A tyrosine on a long helix of the target stands midway along the binding site, between the rest of that helix and a neighbouring set of strands. The target is a microspherule protein 1-like sequence from rosids, possibly a single domain.

Target sequence: MTAMIDNFLRYQNEETKRAIIRLEQGAHSYMQRAIASHGAFAVLYGRHSKHYIKKPEVLLGRATEDIIVDIDLGREGRANKISRRQAIIEMDKRGSFCLKNLGKCSISVNNKEVGPGQSLSLISSCLIEIRGMPFVFETSQTCVKQYLDNITKNNQL

Starting binder: MDEIERMAEEILEKARRGDLVGVLDSLADLFKDLDPDDEVATDFVFFVGRDLRRFRYVPRSIFSLKDLGEELEKAVKRFLERRRR

Modelled complex:
Amino acid sequence: MTAMIDNFLRYQNEETKRAIIRLEQGAHSYMQRAIASHGAFAVLYGRHSKHYIKKPEVLLGRATEDIIVDIDLGREGRANKISRRQAIIEMDKRGSFCLKNLGKCSISVNNKEVGPGQSLSLISSCLIEIRGMPFVFETSQTCVKQYLDNITKNNQL
Amino acid sequence: MDEIERMAEEILEKARRGDLVGVLDSLADLFKDLDPDDEVATDFVFFVGRDLRRFRYVPRSIFSLKDLGEELEKAVKRFLERRRR
Repeated sequence: MTAMIDNFLRYQNEETKRAIIRLEQGAHSYMQRAIASHGAFAVLYGRHSKHYIKKPEVLLGRATEDIIVDIDLGREGRANKISRRQAIIEMDKRGSFCLKNLGKCSISVNNKEVGPGQSLSLISSCLIEIRGMPFVFETSQTCVKQYLDNITKNNQL
Repeated sequence: MDEIERMAEEILEKARRGDLVGVLDSLADLFKDLDPDDEVATDFVFFVGRDLRRFRYVPRSIFSLKDLGEELEKAVKRFLERRRR
């Protein structure tokens, strides 16, 4: 119950709490439209880069001459301690996402640690931190449902 | 000055007089009018969304309600600067 501090429980009045929730919902609604308009399943947004996720599995890491990544974490400006293969974000057959930590450093998701070799389910609007670099992971079900429907039809053939 | 810029300037006025509830509500209204294909607007919304996530998960001793208000004001200023280029 009290293992994780919810900062919302510390608000002094309901008017401020309501206004924050309303803004969170507005941001979420906008992001849903932006993700869908780009034909993506999700977006990973950092301080200096924005990455629309259009495949069911994407590799995050530090791009090199020999390693191609789907999401180049080096674009956030703290690349020297990022593994070439840092993490995978993948969607399962039900449209749920998870993060697998392939690297040597820990990853945080909503302040929950994901150590080397570990995995964690991702929910929409979660805060992911890698080497002190914060990202927001946001999903949109529009393209996800279309993708899953196509897979179901193909498996029946 | 277009309507989006006018709304943003009103938010900055509310921030200057310490009206945080007004800032939050006006941001929610502004977000409804922003074009999801506009990269400047998208960066603005994602910046605010990240601050809201930090506010929800980071301890108050590190990221307070006052800090949130200051970050929101910065986000609006940057949005206006980039929009006016």

Every structure here, and every gain, loss or tie, comes from computation rather than measurement.

That tyrosine is Tyr30, and the loop between the binder's second and third helices wraps around it. The second helix lies along the target's Ala19, Arg22 and Leu23, while the third reaches its Met31, Tyr45 and Lys50. Edits always refer to the binder.

The first mutant, F47W with L68K, is expected to leave binding as is. On the third helix, tryptophan only grazes the target's Tyr45, as phenylalanine does. On the fourth, lysine gives up a faint contact with the target's Ile20. Both positions appear peripheral, and neither edit is kept.

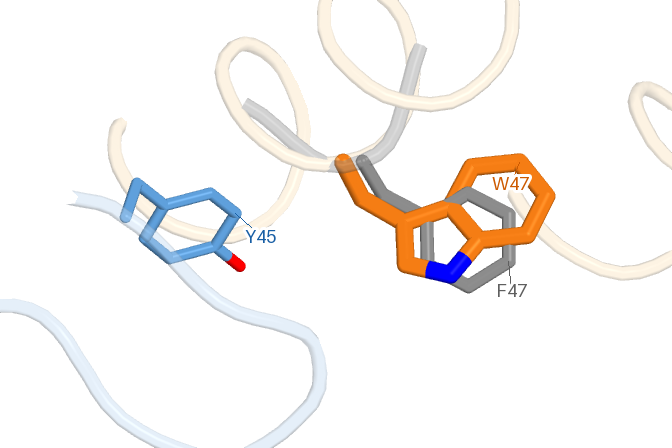
F47W beside the target's Tyr45, with the old side chain gray, the new one orange and the target blue. Here and below, any dashes link polar atoms that lie close in one sampled model; the description keeps to bonds found in a majority of the models.

The Y57L, V58D mutant is predicted to bind about as well as the best design so far, still the starting one. At the end of the third helix, leucine loses tyrosine's hydrogen bond to the target's Asn110 but packs against its Met4 and Leu127, which may compensate. Asp58 finds no lasting partner. Both edits are dropped.

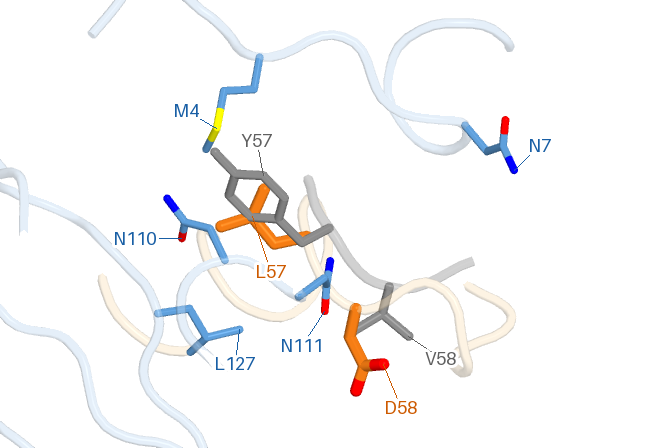
Y57L and V58D with the target's Met4, Asn110, Asn111 and Leu127.

With D25N and K32R, modelled binding holds steady, and the design stays unchanged. On the second helix, asparagine replaces a salt bridge to the target's Arg22 with a hydrogen bond, suggesting that a neutral polar group suffices. Arg32, like the lysine, leaves a positive charge near that same arginine.

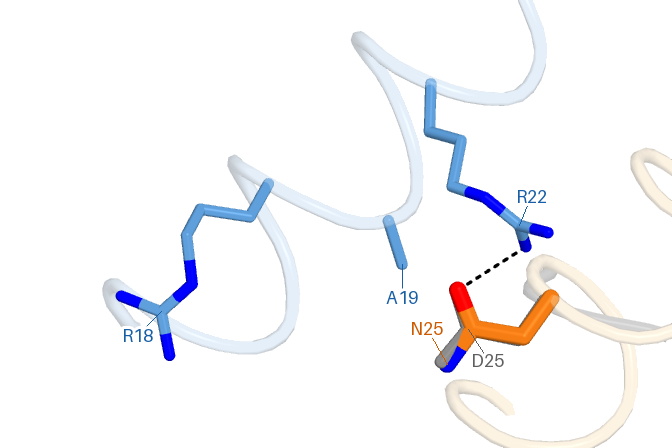
D25N with the target's Arg18, Ala19 and Arg22.

For predicted binding, combining D25F, E39Y and R53F is very harmful. The original residues form salt bridges with the target's Arg22, Lys50 and Glu24, respectively, which aromatic rings cannot replace. The rejected mutant has no reliable placement on the target, so its new contacts are unknown.

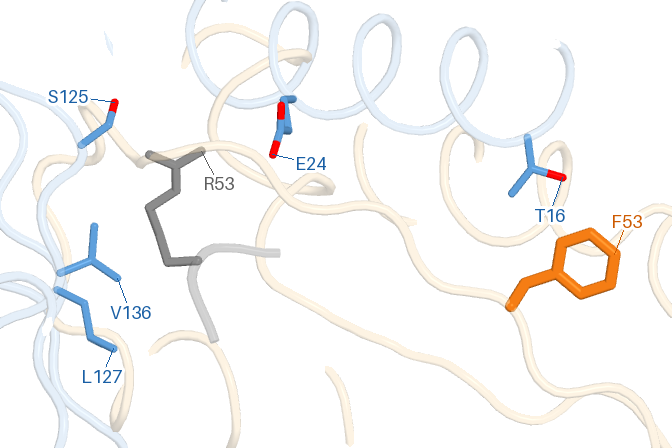
R53F laid onto the earlier design's pose, near the target's Glu24, Ser125, Leu127 and Val136.

Pairing A41S with V58Y is expected to improve binding. Ser41, like alanine, only brushes the target's Tyr30. In the loop after the third helix, valine scarcely reaches the target, whereas Tyr58 packs against its Leu127 and hydrogen bonds to its Glu129 and, through the backbone, Asn7. A ring with a polar tip suits this mixed surface and probably explains the gain, though it is not tested alone. Both edits enter the best design so far.

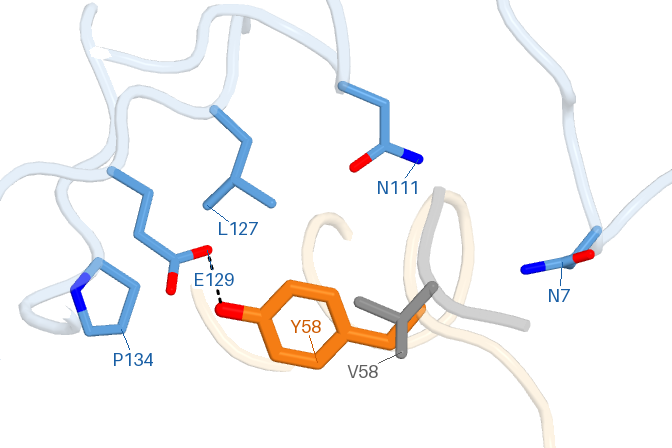
V58Y with the target's Asn7, Leu127 and Glu129.

The D25Y, R53Y, R56Y mutant is a worse predicted binder than the best design so far and is set aside. All three tyrosines find packing, and Tyr53 hydrogen bonds to the target's Ser125 and Glu138. However, salt bridges to the target's Arg22 and Glu24 disappear, and the rings seem not to repay that combined loss.

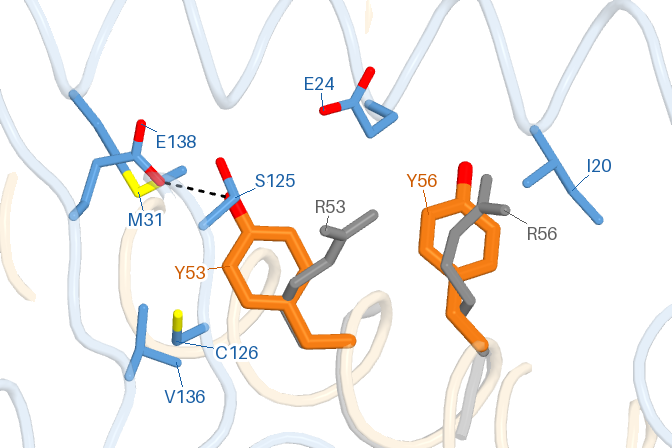
R53Y and R56Y with the target's Ile20, Glu24, Ser125, Val136 and Glu138.

With K32L and P59E, computed binding is essentially unchanged. Leucine removes the positive charge near the target's Arg22, and glutamate loses proline's faint contact with its Asn7. Neither new residue engages the target steadily, and neither is retained.

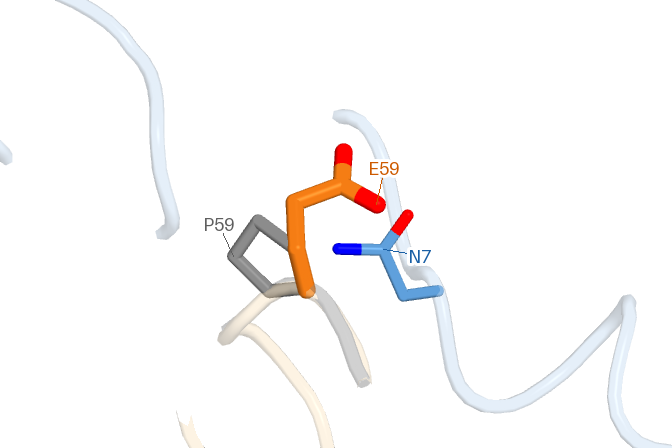
P59E near the target's Asn7.

The combination of L34G, F46Y and R56K is strongly detrimental to predicted binding and is discarded. Glycine removes the loop's leucine packing against the target's Tyr30, while Lys56 keeps the salt bridge to its Glu24. The binder's Phe46 sits among the target's Met31, Val43 and Tyr45, but the pose shifts and Tyr46 lies against its Gly46 and Arg47 instead. A hydroxyl may fit the original hydrophobic patch poorly, or glycine may loosen the loop.

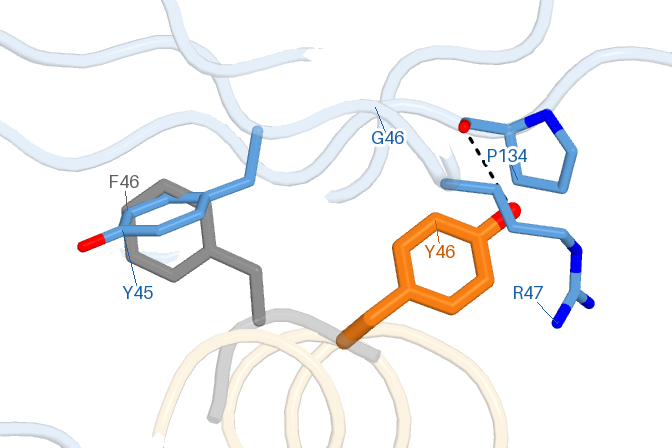
F46Y with the target's Tyr45, Gly46, Arg47 and Pro134, the old binder laid onto the new pose.

Together, D37E, F47A and R53K are expected to make little difference. Glu37 loses a hydrogen bond to the target's Ser37, and Ala47 loses packing against its Tyr45. Lys53 gives up the salt bridge to the target's Glu24 but still reaches its Ser125 and Leu127. These lost contacts appear dispensable, and the best design so far stands.

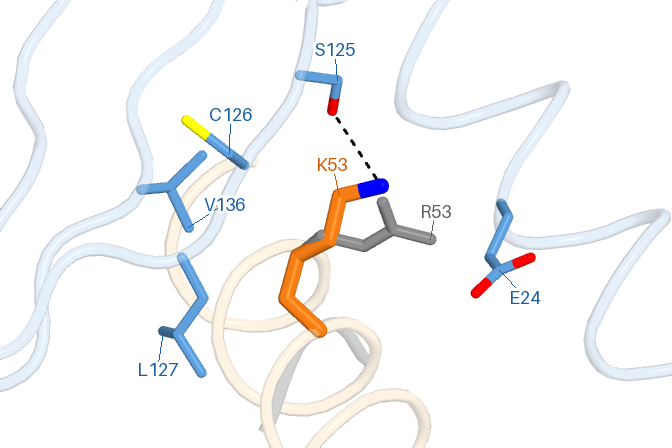
R53K with the target's Glu24, Ser125, Leu127 and Val136.

The D38S, F46I, R60K mutant is modelled as a weaker binder and goes no further. Loop positions 38 and 60 have little target contact before or after. Ile46 still meets the target's Met31, Tyr45 and Lys50 but misses its Ala34, Val43 and Tyr52. The smaller, branched side chain may underfill the patch.

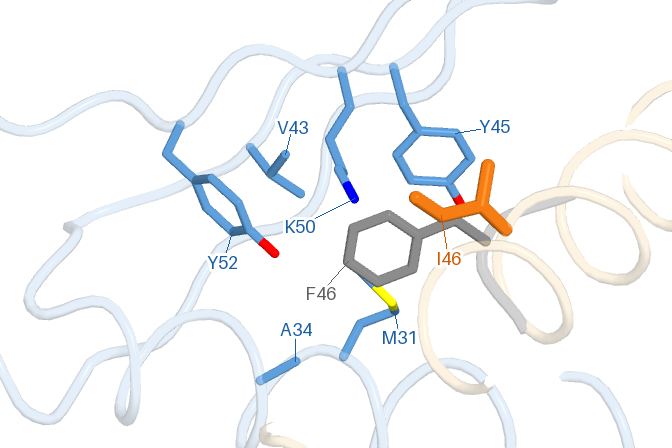
F46I with the target's Met31, Ala34, Val43, Tyr45, Lys50 and Tyr52.

With G49Y, P59Q and L68W, predicted binding weakens. Where glycine leaves space on the third helix, tyrosine packs against the target's Glu24, Ala27, His28 and Met31 and hydrogen bonds to its Ser125. Trp68 adds packing against the target's Phe8 and Ile20, while Gln59 remains marginal. These added contacts do not explain the decline, and the edits are left behind.

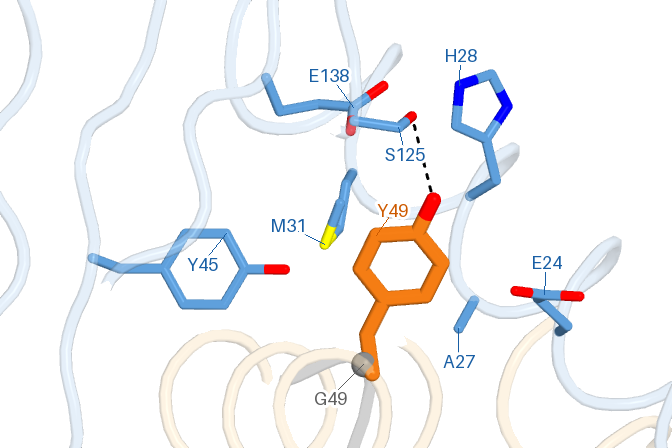
G49Y with the target's Glu24, Ala27, His28, Met31 and Ser125.

For modelled binding, P36E with T42Y is severely damaging, and neither is adopted. The original proline and threonine both lie against the target's Tyr30. In a shifted pose, Glu36 forms a salt bridge with the target's Arg33 and Tyr42 moves to its Tyr45 and Lys50. Losing the compact fit around the target's Tyr30 is a plausible cause.

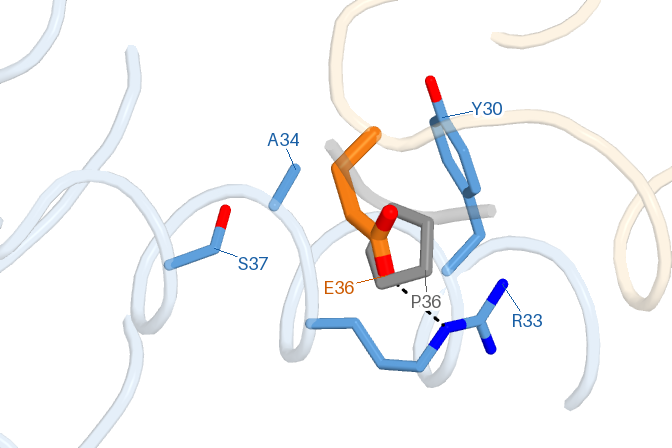
P36E with the target's Tyr30, Arg33, Ala34 and Ser37.

Introducing D38L and L68H is expected to weaken binding greatly, so both are rejected. Leu38 only skims the target's Tyr30, as aspartate does, and His68 loses a faint contact with its Ile20. Such small changes do not account for the drop. The aspartate might help shape the binder's loop, but that is conjecture.

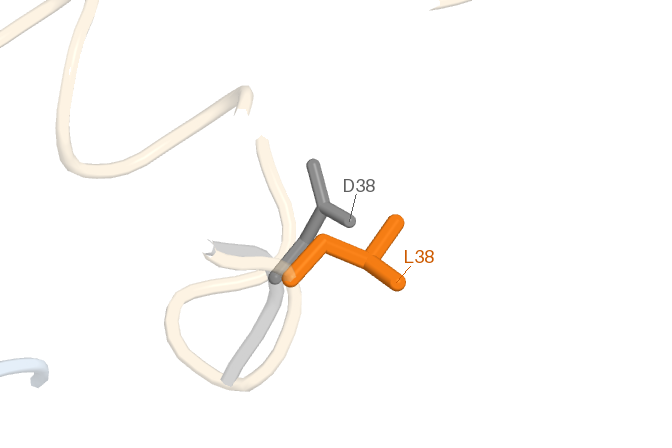
D38L, with no target residue close enough to be drawn.

The G49K, L65Y, K74E mutant is predicted to bind better than the best design so far, and replaces it. Lys49 fills glycine's space, laying its hydrocarbon stem against the target's Glu24, Met31 and Tyr45. It also hydrogen bonds to the target's Ser125 and forms a salt bridge with its Glu138, which tyrosine here could not. On the fourth helix, Tyr65 keeps leucine's contact with the target's Thr16 and adds Asn13, while Glu74 just reaches its Arg47. Lys49 is the likeliest contributor, but is not isolated.

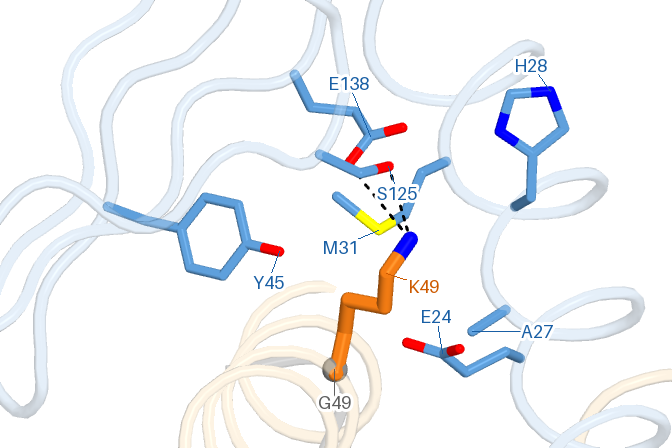
G49K with the target's Glu24, Met31, Tyr45, Ser125 and Glu138.

With K32M, L34A and Y57D, computed binding declines, and the edits are not kept. Met32 hardly meets the target, and Ala34 still touches its Tyr30. Asp57 loses all of tyrosine's contacts with the target's Asn110, Asn111 and Leu127. Since leucine was tolerated here earlier, lost hydrophobic bulk may matter more than the hydroxyl.

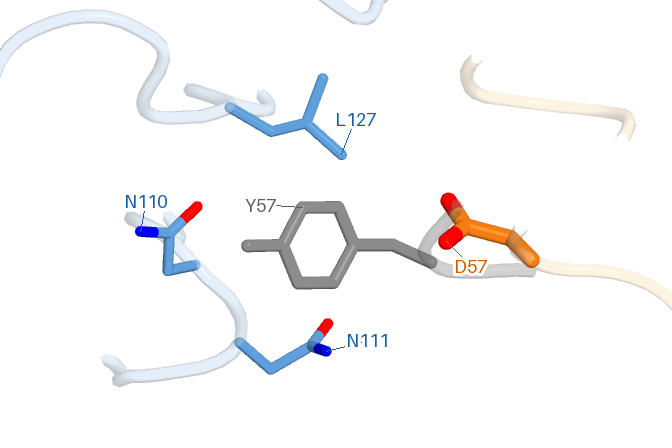
Y57D with the target's Asn110, Asn111 and Leu127.

For predicted binding, the set E39Q, V45I and Y57A is highly unfavorable and is also dropped. Gln39 loses the salt bridge to the target's Lys50, and Ala57 is too short to pack against its Leu127. Ile45 keeps valine's contacts with the target's Ala27 and Tyr30, but the binder's Thr42 loses its hydrogen bonds to that tyrosine, perhaps through crowding. Any of the three could contribute.

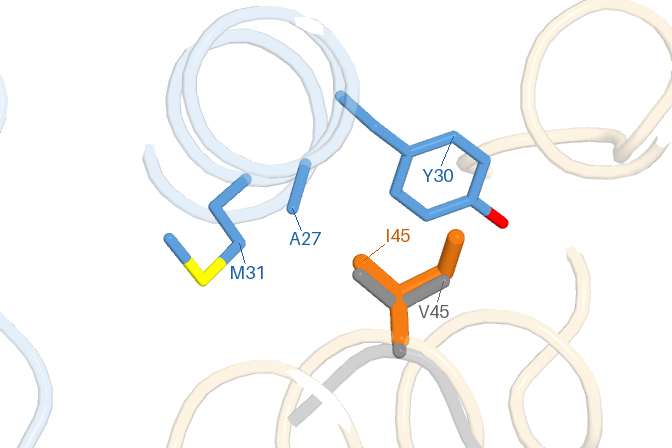
V45I with the target's Ala27, Tyr30 and Met31.

The best design overall carries A41S, G49K, V58Y, L65Y and K74E. It is predicted to bind far better than the start, with a confidently modelled interface.

Final binder: MDEIERMAEEILEKARRGDLVGVLDSLADLFKDLDPDDEVSTDFVFFVKRDLRRFRYYPRSIFSYKDLGEELEEAVKRFLERRRR

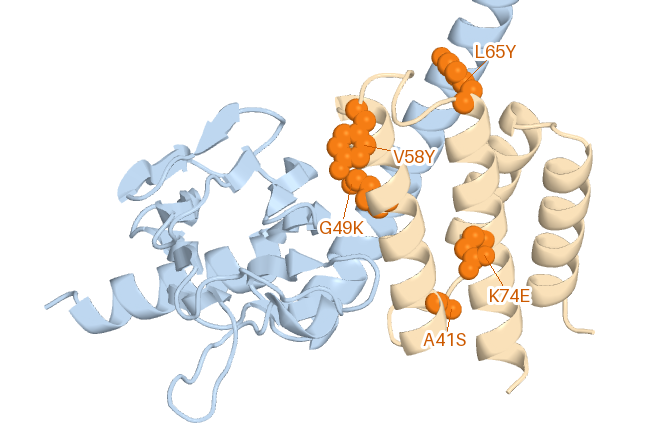
The final complex, with the target pale blue, the binder pale orange and the side chains that differ from the start as orange spheres.

The predictions favor a binder that keeps Pro36, Thr42 and Val45 fitted around the target's Tyr30, and Phe46 on the patch formed by its Met31, Val43 and Tyr45. They favor lysine at binder position 49, reaching the target's Glu138, a large hydrophobic or aromatic residue at 57, and tyrosine at 58 against the target's Leu127 and Glu129. Polar residues at binder positions 25, 39 and 53 suit the target's Arg22, Lys50 and Glu24, while positions 32 and 47 look permissive.

Because every mutant combines edits, the cautions are inferences. The models argue against trading several salt bridges for aromatic rings, shrinking position 57, adding bulk beside the target's Tyr30, and replacing the binder's Asp38 merely because it makes little contact.